User: A tryptophan on a beta strand, with acidic side chains nearby, marks this site on an Imm44 family immunity protein. I have a 64-residue minibinder for it.

Target: MKLWIGAEIEADIGDQFRNVRRCVVDTINSYIDFREYDLGVESWDCIAIVRDDDCFPEKFVLNRKNGDMDFRIRIDYSKFKSGDRYEQKRLIFEMLEKSLLMLKEKNHNNGIDALLSDIKSIWSSIEK

Starting binder: SIDLSKYTPTQQNNIIDAIEKQQDNGISEDRAIKIVEQIYADHGGKIDAFDFHRAVKQAIREEQ

Folding the sequences together gives this model.
Amino acid sequence: MKLWIGAEIEADIGDQFRNVRRCVVDTINSYIDFREYDLGVESWDCIAIVRDDDCFPEKFVLNRKNGDMDFRIRIDYSKFKSGDRYEQKRLIFEMLEKSLLMLKEKNHNNGIDALLSDIKSIWSSIEK
Amino acid sequence: SIDLSKYTPTQQNNIIDAIEKQQDNGISEDRAIKIVEQIYADHGGKIDAFDFHRAVKQAIREEQ
């Protein structure tokens, strides 16, 4: 299971978001094997909302039958659009932290805290 | 390859994201394209990214 991030995103920042997202995701996947953590789910997928409107509320859906965990989490559009590459990476990183905190509220699996700790430890590799 | 010009910018982004994800998971580009085209044909283009990607995941699961 590899980390993946999809998007509901304003067209004007689409190319930039995909570029920065690929950097963050590839870095995390180079250090982290998500199969090594007991998260209590079979998949963990996140949709970033990076829009200047309220059309897409945040949501969280766990399908206990197949183990699919799906999130939709907002990234501040104005901050992303005006941010430099460091700030853009930080916004995506914070969205991922929020998704794990939301998962922790539903699942009492001990691997969630371990994964949070390990992802935080690689921030210095992501920000560069 | 897929003709993105018949899709809205939002749909194009969803298609790009889905094909990238499925290729990373070992699904052929041709197969991923057929799946995304079928989902948009079924929904008439009235599906958001959240439900779209869940539908793609389900379609791949049902082929197994």

How do they fit together?

Expert: The binder's first helix lies against the target's Trp4, Ala7 and an arginine-rich helix. Its third helix covers strands bearing Glu8, Asp45, Asp68 and Asp70. All structures and binding effects here come from prediction, with no laboratory measurement behind them. Each variant is compared with its parent, the best design up to that point.

User: What happens with histidine in place of Arg54 and methionine in place of Gln58?

Expert: The variant ranks lower. Arg54 forms a salt bridge with the target's Asp70, which the shorter, mostly neutral histidine only grazes. Position 58 stays at the fringe with either side chain. The lost bridge is the likelier cause, though the edits are not separated.

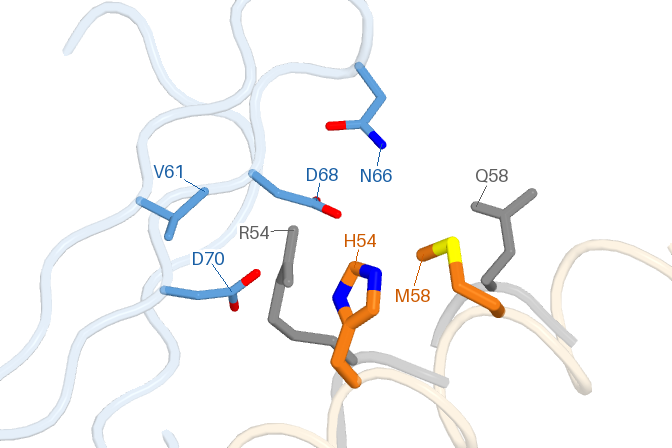
Histidine in place of Arg54 and methionine in place of Gln58 near the target's Asp70 and Asn66, with old side chains gray, new ones orange and target residues blue. The close-ups each come from a single predicted structure, whose polar contacts are dashed; some don't hold up in repeat predictions, and the text doesn't count them.

User: And arginine in place of Thr10, with lysine in place of Asp17?

Expert: Computed binding goes down sharply, and the complex cannot be placed reliably. In the parent, Thr10 hardly reaches the target, while Asp17 hydrogen-bonds to the backbone of the target's Ala7 and pairs with its Arg21. Adding positive charge beside an arginine-rich helix plausibly causes repulsion.

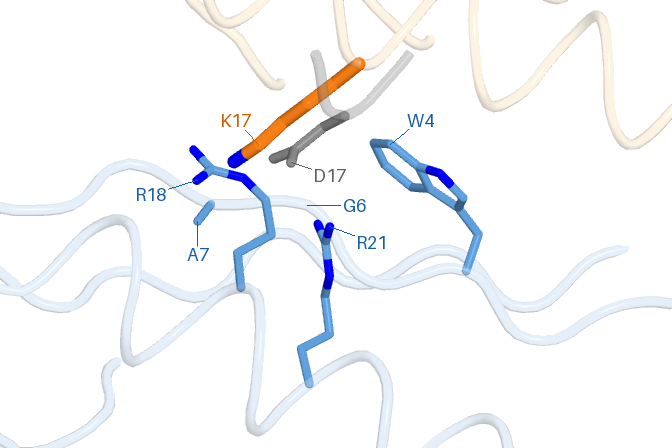
Lysine in place of Asp17, with the target's Ala7, Arg18 and Arg21.

User: What about arginine in place of Ala49?

Expert: That edit alone is computed to be strongly unfavorable, leaving no trustworthy binding arrangement. Ala49, in the third helix, sits against the target's Glu8 and hydrogen-bonds to it through the binder's backbone. Such a close approach probably leaves too little room for arginine, despite its complementary charge.

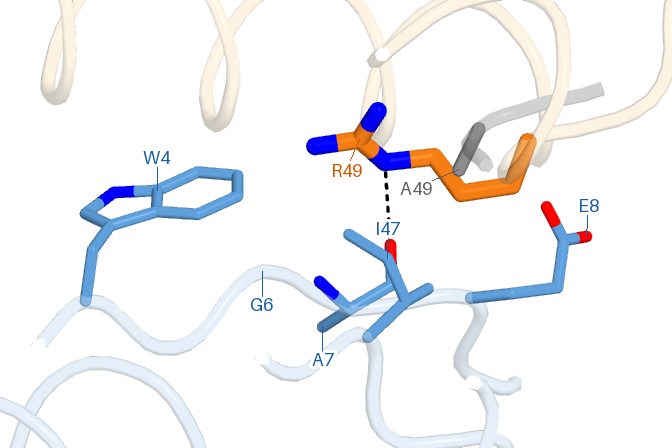
Arginine in place of Ala49, with the target's Ala7, Glu8 and Ile47.

User: How does leucine in place of Lys21 fare, together with lysine in place of Phe50?

Expert: The pair is expected to reduce affinity. Leucine keeps contact with the target's Trp4 but gives up the salt bridge to Asp45. Phe50 nestles among the target's Lys59, Val61, Asp70, Phe71 and Arg72, whereas lysine reaches only Asp70 and the Met69 backbone. The binder also moves, and its Asp48 parts from the target's Arg72. Losing the ring's broad nonpolar surface may matter, but either edit could contribute.

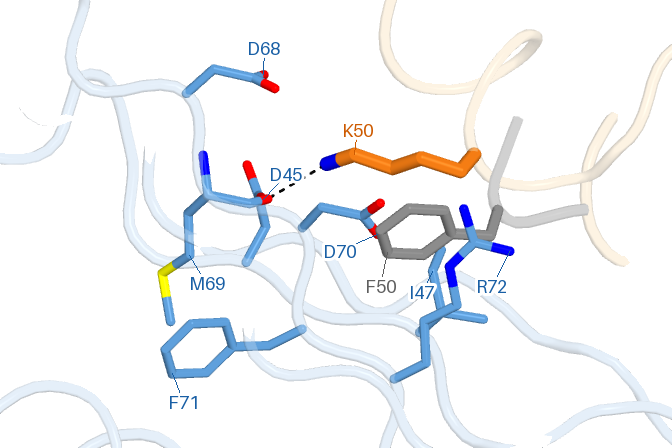
Lysine in place of Phe50, with the target's Met69, Asp70, Phe71 and Arg72.

User: Suppose we take glutamate in place of Asp24 and leucine in place of Ala49.

Expert: Computed binding goes down. Asp24 pairs with the target's Arg22, while glutamate finds no lasting partner. Leucine retains the backbone bond to the target's Glu8 and adds contact with Ala7 and Ile47. That extra contact either fails to offset the missing bridge or itself crowds the interface.

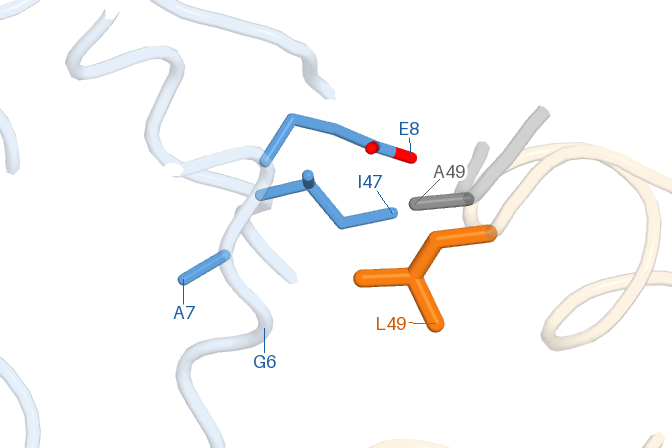
Leucine in place of Ala49, with the target's Ala7, Glu8 and Ile47.

User: What does glutamine in place of Lys57 do?

Expert: It ranks lower than the parent. Lys57 reaches from the third helix into the target's cluster of Asp45, Asp68 and Asp70, and hydrogen-bonds to Ser43. Neutral glutamine holds on to none of them, which suggests that this acidic patch needs a positive charge.

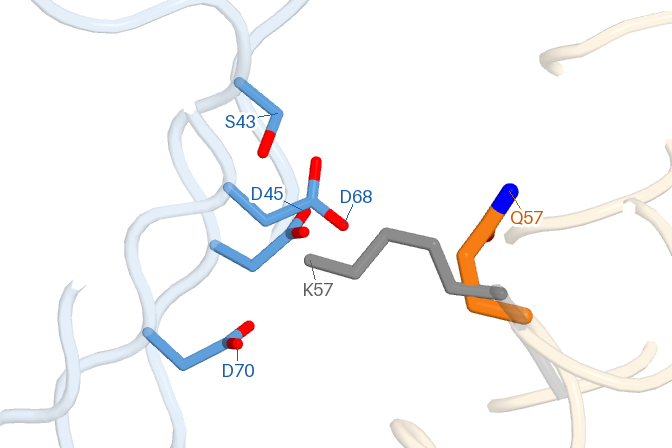
Glutamine in place of Lys57, with the target's Ser43, Asp45, Asp68 and Asp70.

User: And tyrosine in place of Asn13, with methionine in place of Asp17?

Expert: This pair is expected to enhance affinity, and the variant becomes the parent. Both old side chains hydrogen-bond to the target's Ala7 backbone, with Asn13 also bonding to its Arg18 and Asp17 to its Arg21. Now tyrosine rests against the target's Gly14, and methionine lies along Gly6, Arg18 and Arg21. Glycines leave room and arginines have hydrocarbon stems, so nonpolar packing may suit this surface better than polar bonds. The credit belongs to the pair.

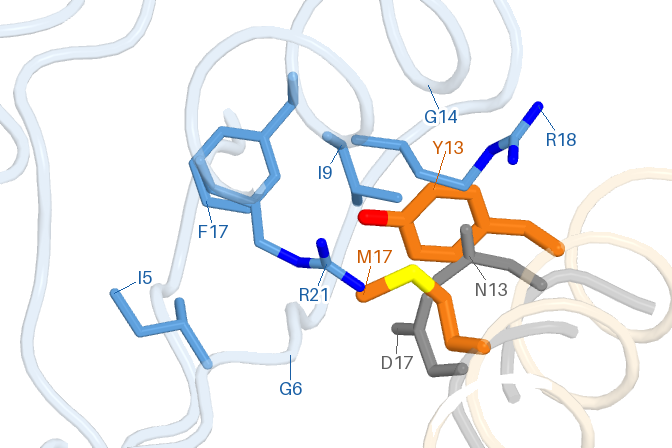
Methionine in place of Asp17 and tyrosine in place of Asn13, with the target's Gly6, Gly14, Arg18 and Arg21.

User: What comes of tyrosine in place of Lys57 and lysine in place of Arg61?

Expert: The variant ranks far lower. Tyrosine leans on the target's Ser43 without replacing the salt bridges to the aspartate cluster, and Lys61 fails to keep arginine's bridge to Asp68. The binder's Asp48 also loses the target's Phe56 and Arg72. Leaving the acidic patch without partners probably explains much of the drop.

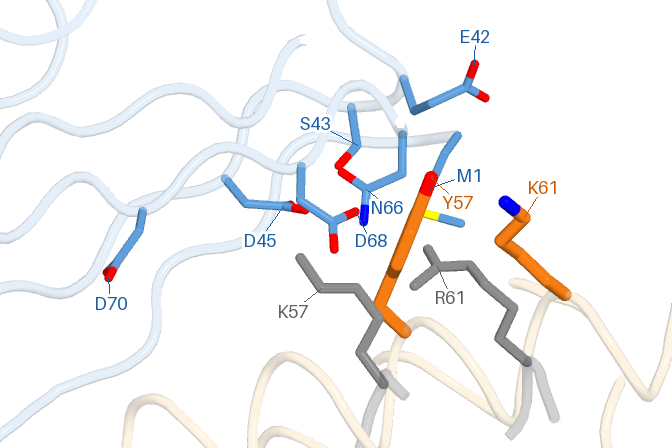
Tyrosine in place of Lys57 and lysine in place of Arg61, with the target's Ser43, Asp45, Asp68 and Asp70.

User: How about aspartate in place of Thr10?

Expert: Computed binding goes up, so the edit is carried forward. Threonine, early in the first helix, only brushes the target's Ile9, and aspartate lightly touches Ile9 and Arg51. The binder's Tyr13 gains a hydrogen bond to the target's Gly14 backbone. Attraction to Arg51 may help, but these faint contacts do not fully explain the gain.

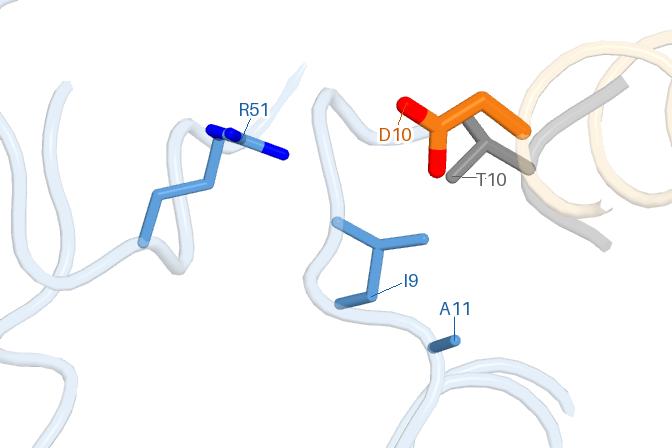
Aspartate in place of Thr10, with the target's Ile9, Ala11 and Arg51.

User: What about arginine in place of Glu20 and tyrosine in place of His53?

Expert: Together they are computed to be highly unfavorable. Glu20 forms salt bridges with the target's Arg18, Arg21 and Arg22, and arginine instead puts a positive charge beside Arg22. Tyr53 keeps histidine's contact with the target's Trp4 and adds Ile47, while the binder's Tyr13 leaves the target's Ile9 and Gly14. Charge reversal is the more obvious suspect, though it is not isolated.

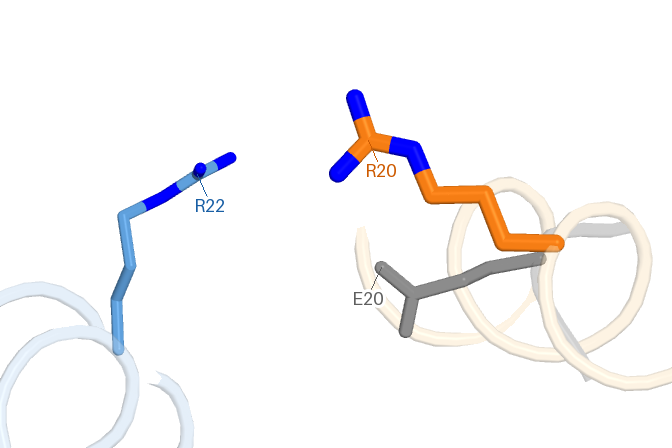
Arginine in place of Glu20 beside the target's Arg22, with the old binder overlaid on the new pose.

User: And glutamine in place of Glu20, with lysine in place of Ala49?

Expert: A large reduction in affinity is expected. Glutamine loses the bridges to the target's arginines and just skims its Lys2. Lys49 makes a salt bridge with the target's Glu8, but the backbone hydrogen bond disappears and the binder shifts, again drawing its Tyr13 off the target's Gly14. A new salt bridge need not pay for a disturbed fit.

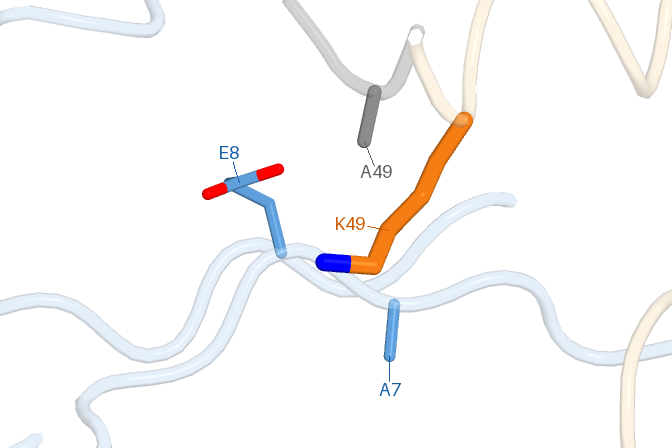
Lysine in place of Ala49, with the target's Ala7 and Glu8.

User: What happens with phenylalanine in place of Tyr13 and arginine in place of Lys21?

Expert: This variant ranks higher and takes over as the parent. Phenylalanine gives up the hydrogen bond to the target's Gly14 but extends the ring's contacts from Ile9 and Gly14 to Ala7 and Arg18. The binder's Arg21, like lysine, lies against the target's Trp4 and pairs with Asp45. Meanwhile, the binder's Asp10 gains a salt bridge to the target's Arg51 and a bond to its Ala11 backbone. The ring may settle better without its hydroxyl, though arginine could also contribute.

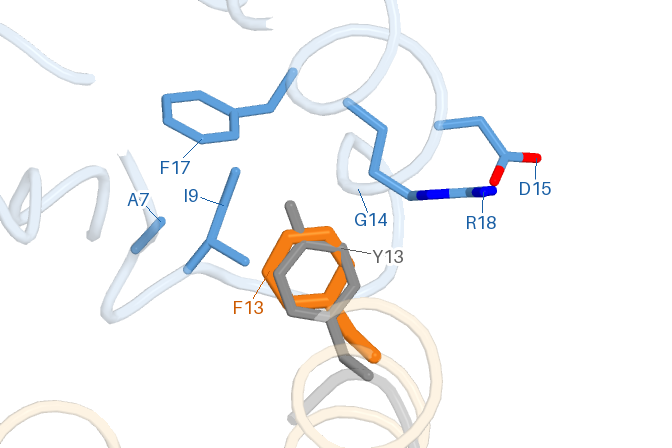
Phenylalanine in place of Tyr13, with the target's Ala7, Ile9, Gly14 and Arg18.

User: What does arginine in place of Lys57 do?

Expert: Computed binding stays about level, and the parent is retained. Arginine loses the hydrogen bond to the target's Ser43 but preserves the bridges to Asp45, Asp68 and Asp70. Set beside the glutamine result, this suggests that charge matters more here than the exact shape.

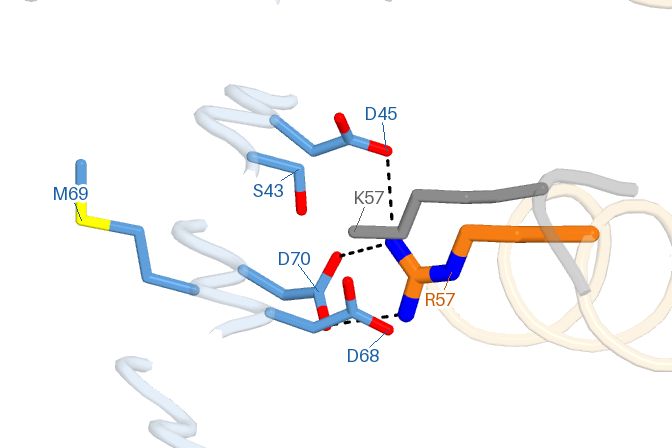
Arginine in place of Lys57, with the target's Ser43, Asp45, Asp68 and Asp70.

User: And glutamate in place of Asp48?

Expert: It ranks about the same, so aspartate stays. From this binder loop, either acid touches the target's Phe56, pairs with Arg72 and sits near the similarly charged Glu8. The extra length seems to be absorbed easily.

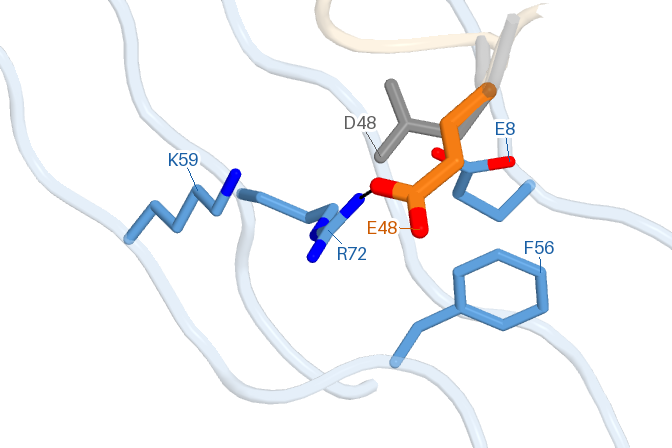
Glutamate in place of Asp48, with the target's Glu8, Phe56 and Arg72.

User: How does alanine in place of Pro9 fare, with glutamine in place of Ala49?

Expert: Computed binding goes down steeply. Position 9 makes only glancing contact with the target's Ala11 either way. Gln49 still touches the target's Glu8, but the backbone bonds to it from binder positions 49 and 50 both vanish. Crowding by glutamine would fit the earlier results at position 49, although removing proline could also alter the first helix.

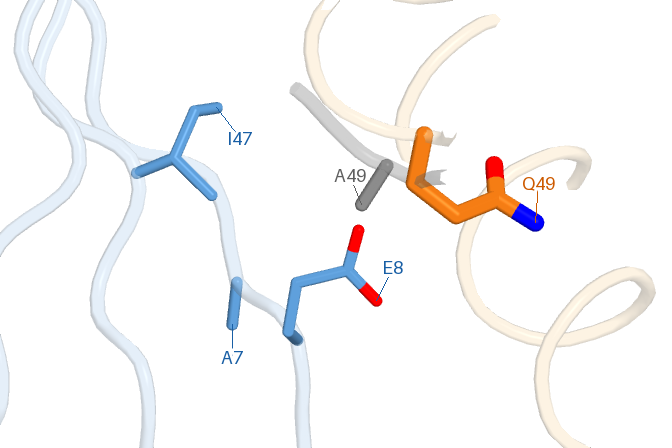
Glutamine in place of Ala49, with the target's Ala7, Glu8 and Ile47.

User: What about tyrosine in place of Arg61?

Expert: Little change in affinity is expected, and the parent stands. Arginine's salt bridge to the target's Asp68 gives way to a hydrogen bond and ring contact, and the binder's Gln58 also bonds to Asp68. With Lys57 still present, charge appears dispensable at this end of the third helix.

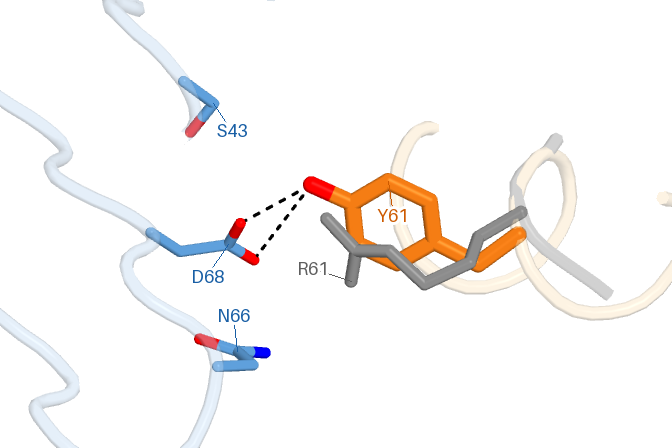
Tyrosine in place of Arg61, with the target's Ser43, Asn66 and Asp68.

User: And arginine in place of Glu20, with tyrosine in place of Ala49?

Expert: The combination ranks much lower. Position 20 again exchanges its salt bridges for likely repulsion from the target's Arg22. Tyrosine spreads over the target's Ala7, Glu8 and Ile47 but lacks alanine's backbone bond to Glu8. Either change could account for the fall.

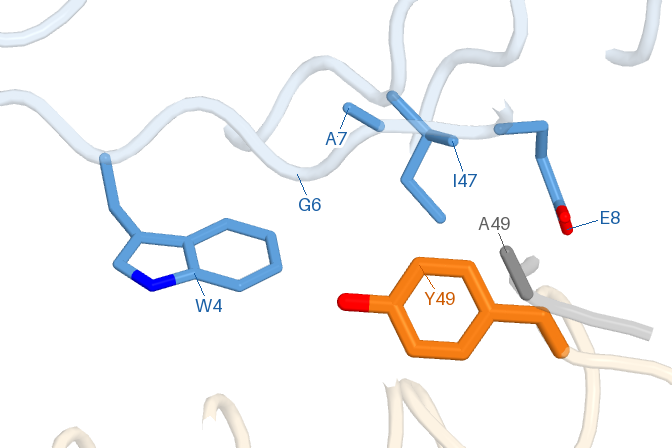
Tyrosine in place of Ala49, with the target's Ala7, Glu8 and Ile47.

User: Which design comes out best overall?

Expert: The one with aspartate in place of Thr10, phenylalanine in place of Asn13, methionine in place of Asp17 and arginine in place of Lys21. It ranks far higher than the start, and its interface is predicted with confidence.

Final binder: SIDLSKYTPDQQFNIIMAIERQQDNGISEDRAIKIVEQIYADHGGKIDAFDFHRAVKQAIREEQ

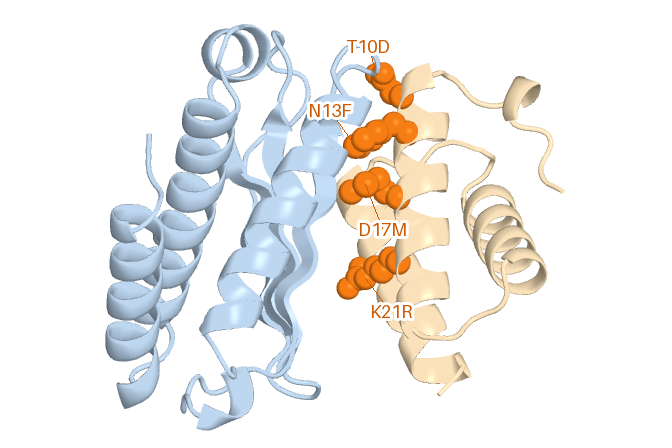
The whole final complex, with the target pale blue, the binder pale orange and side chains that differ from the start as orange spheres.

User: So what does this target want from a binder?

Expert: On the binder's first helix, the predictions favor an aromatic ring at position 13 over the target's Gly14, with methionine at 17 along its arginine stems. They favor acids at 10 and 20, facing the target's Arg51 and arginine-rich helix, and a long positive side chain at 21, beside its Trp4 and Asp45.

On the third helix, they favor alanine at 49, keeping the backbone close to the target's Glu8, and lysine or arginine at 57 for the aspartate cluster. Phe50 and Arg54 look worth keeping, though each is changed only alongside another edit. Position 48 accepts either acid, and 61 accepts arginine or tyrosine.

The predictions argue against larger side chains at 49, a neutral residue at 57, and, on the evidence of paired edits, positive charges facing the target's arginines.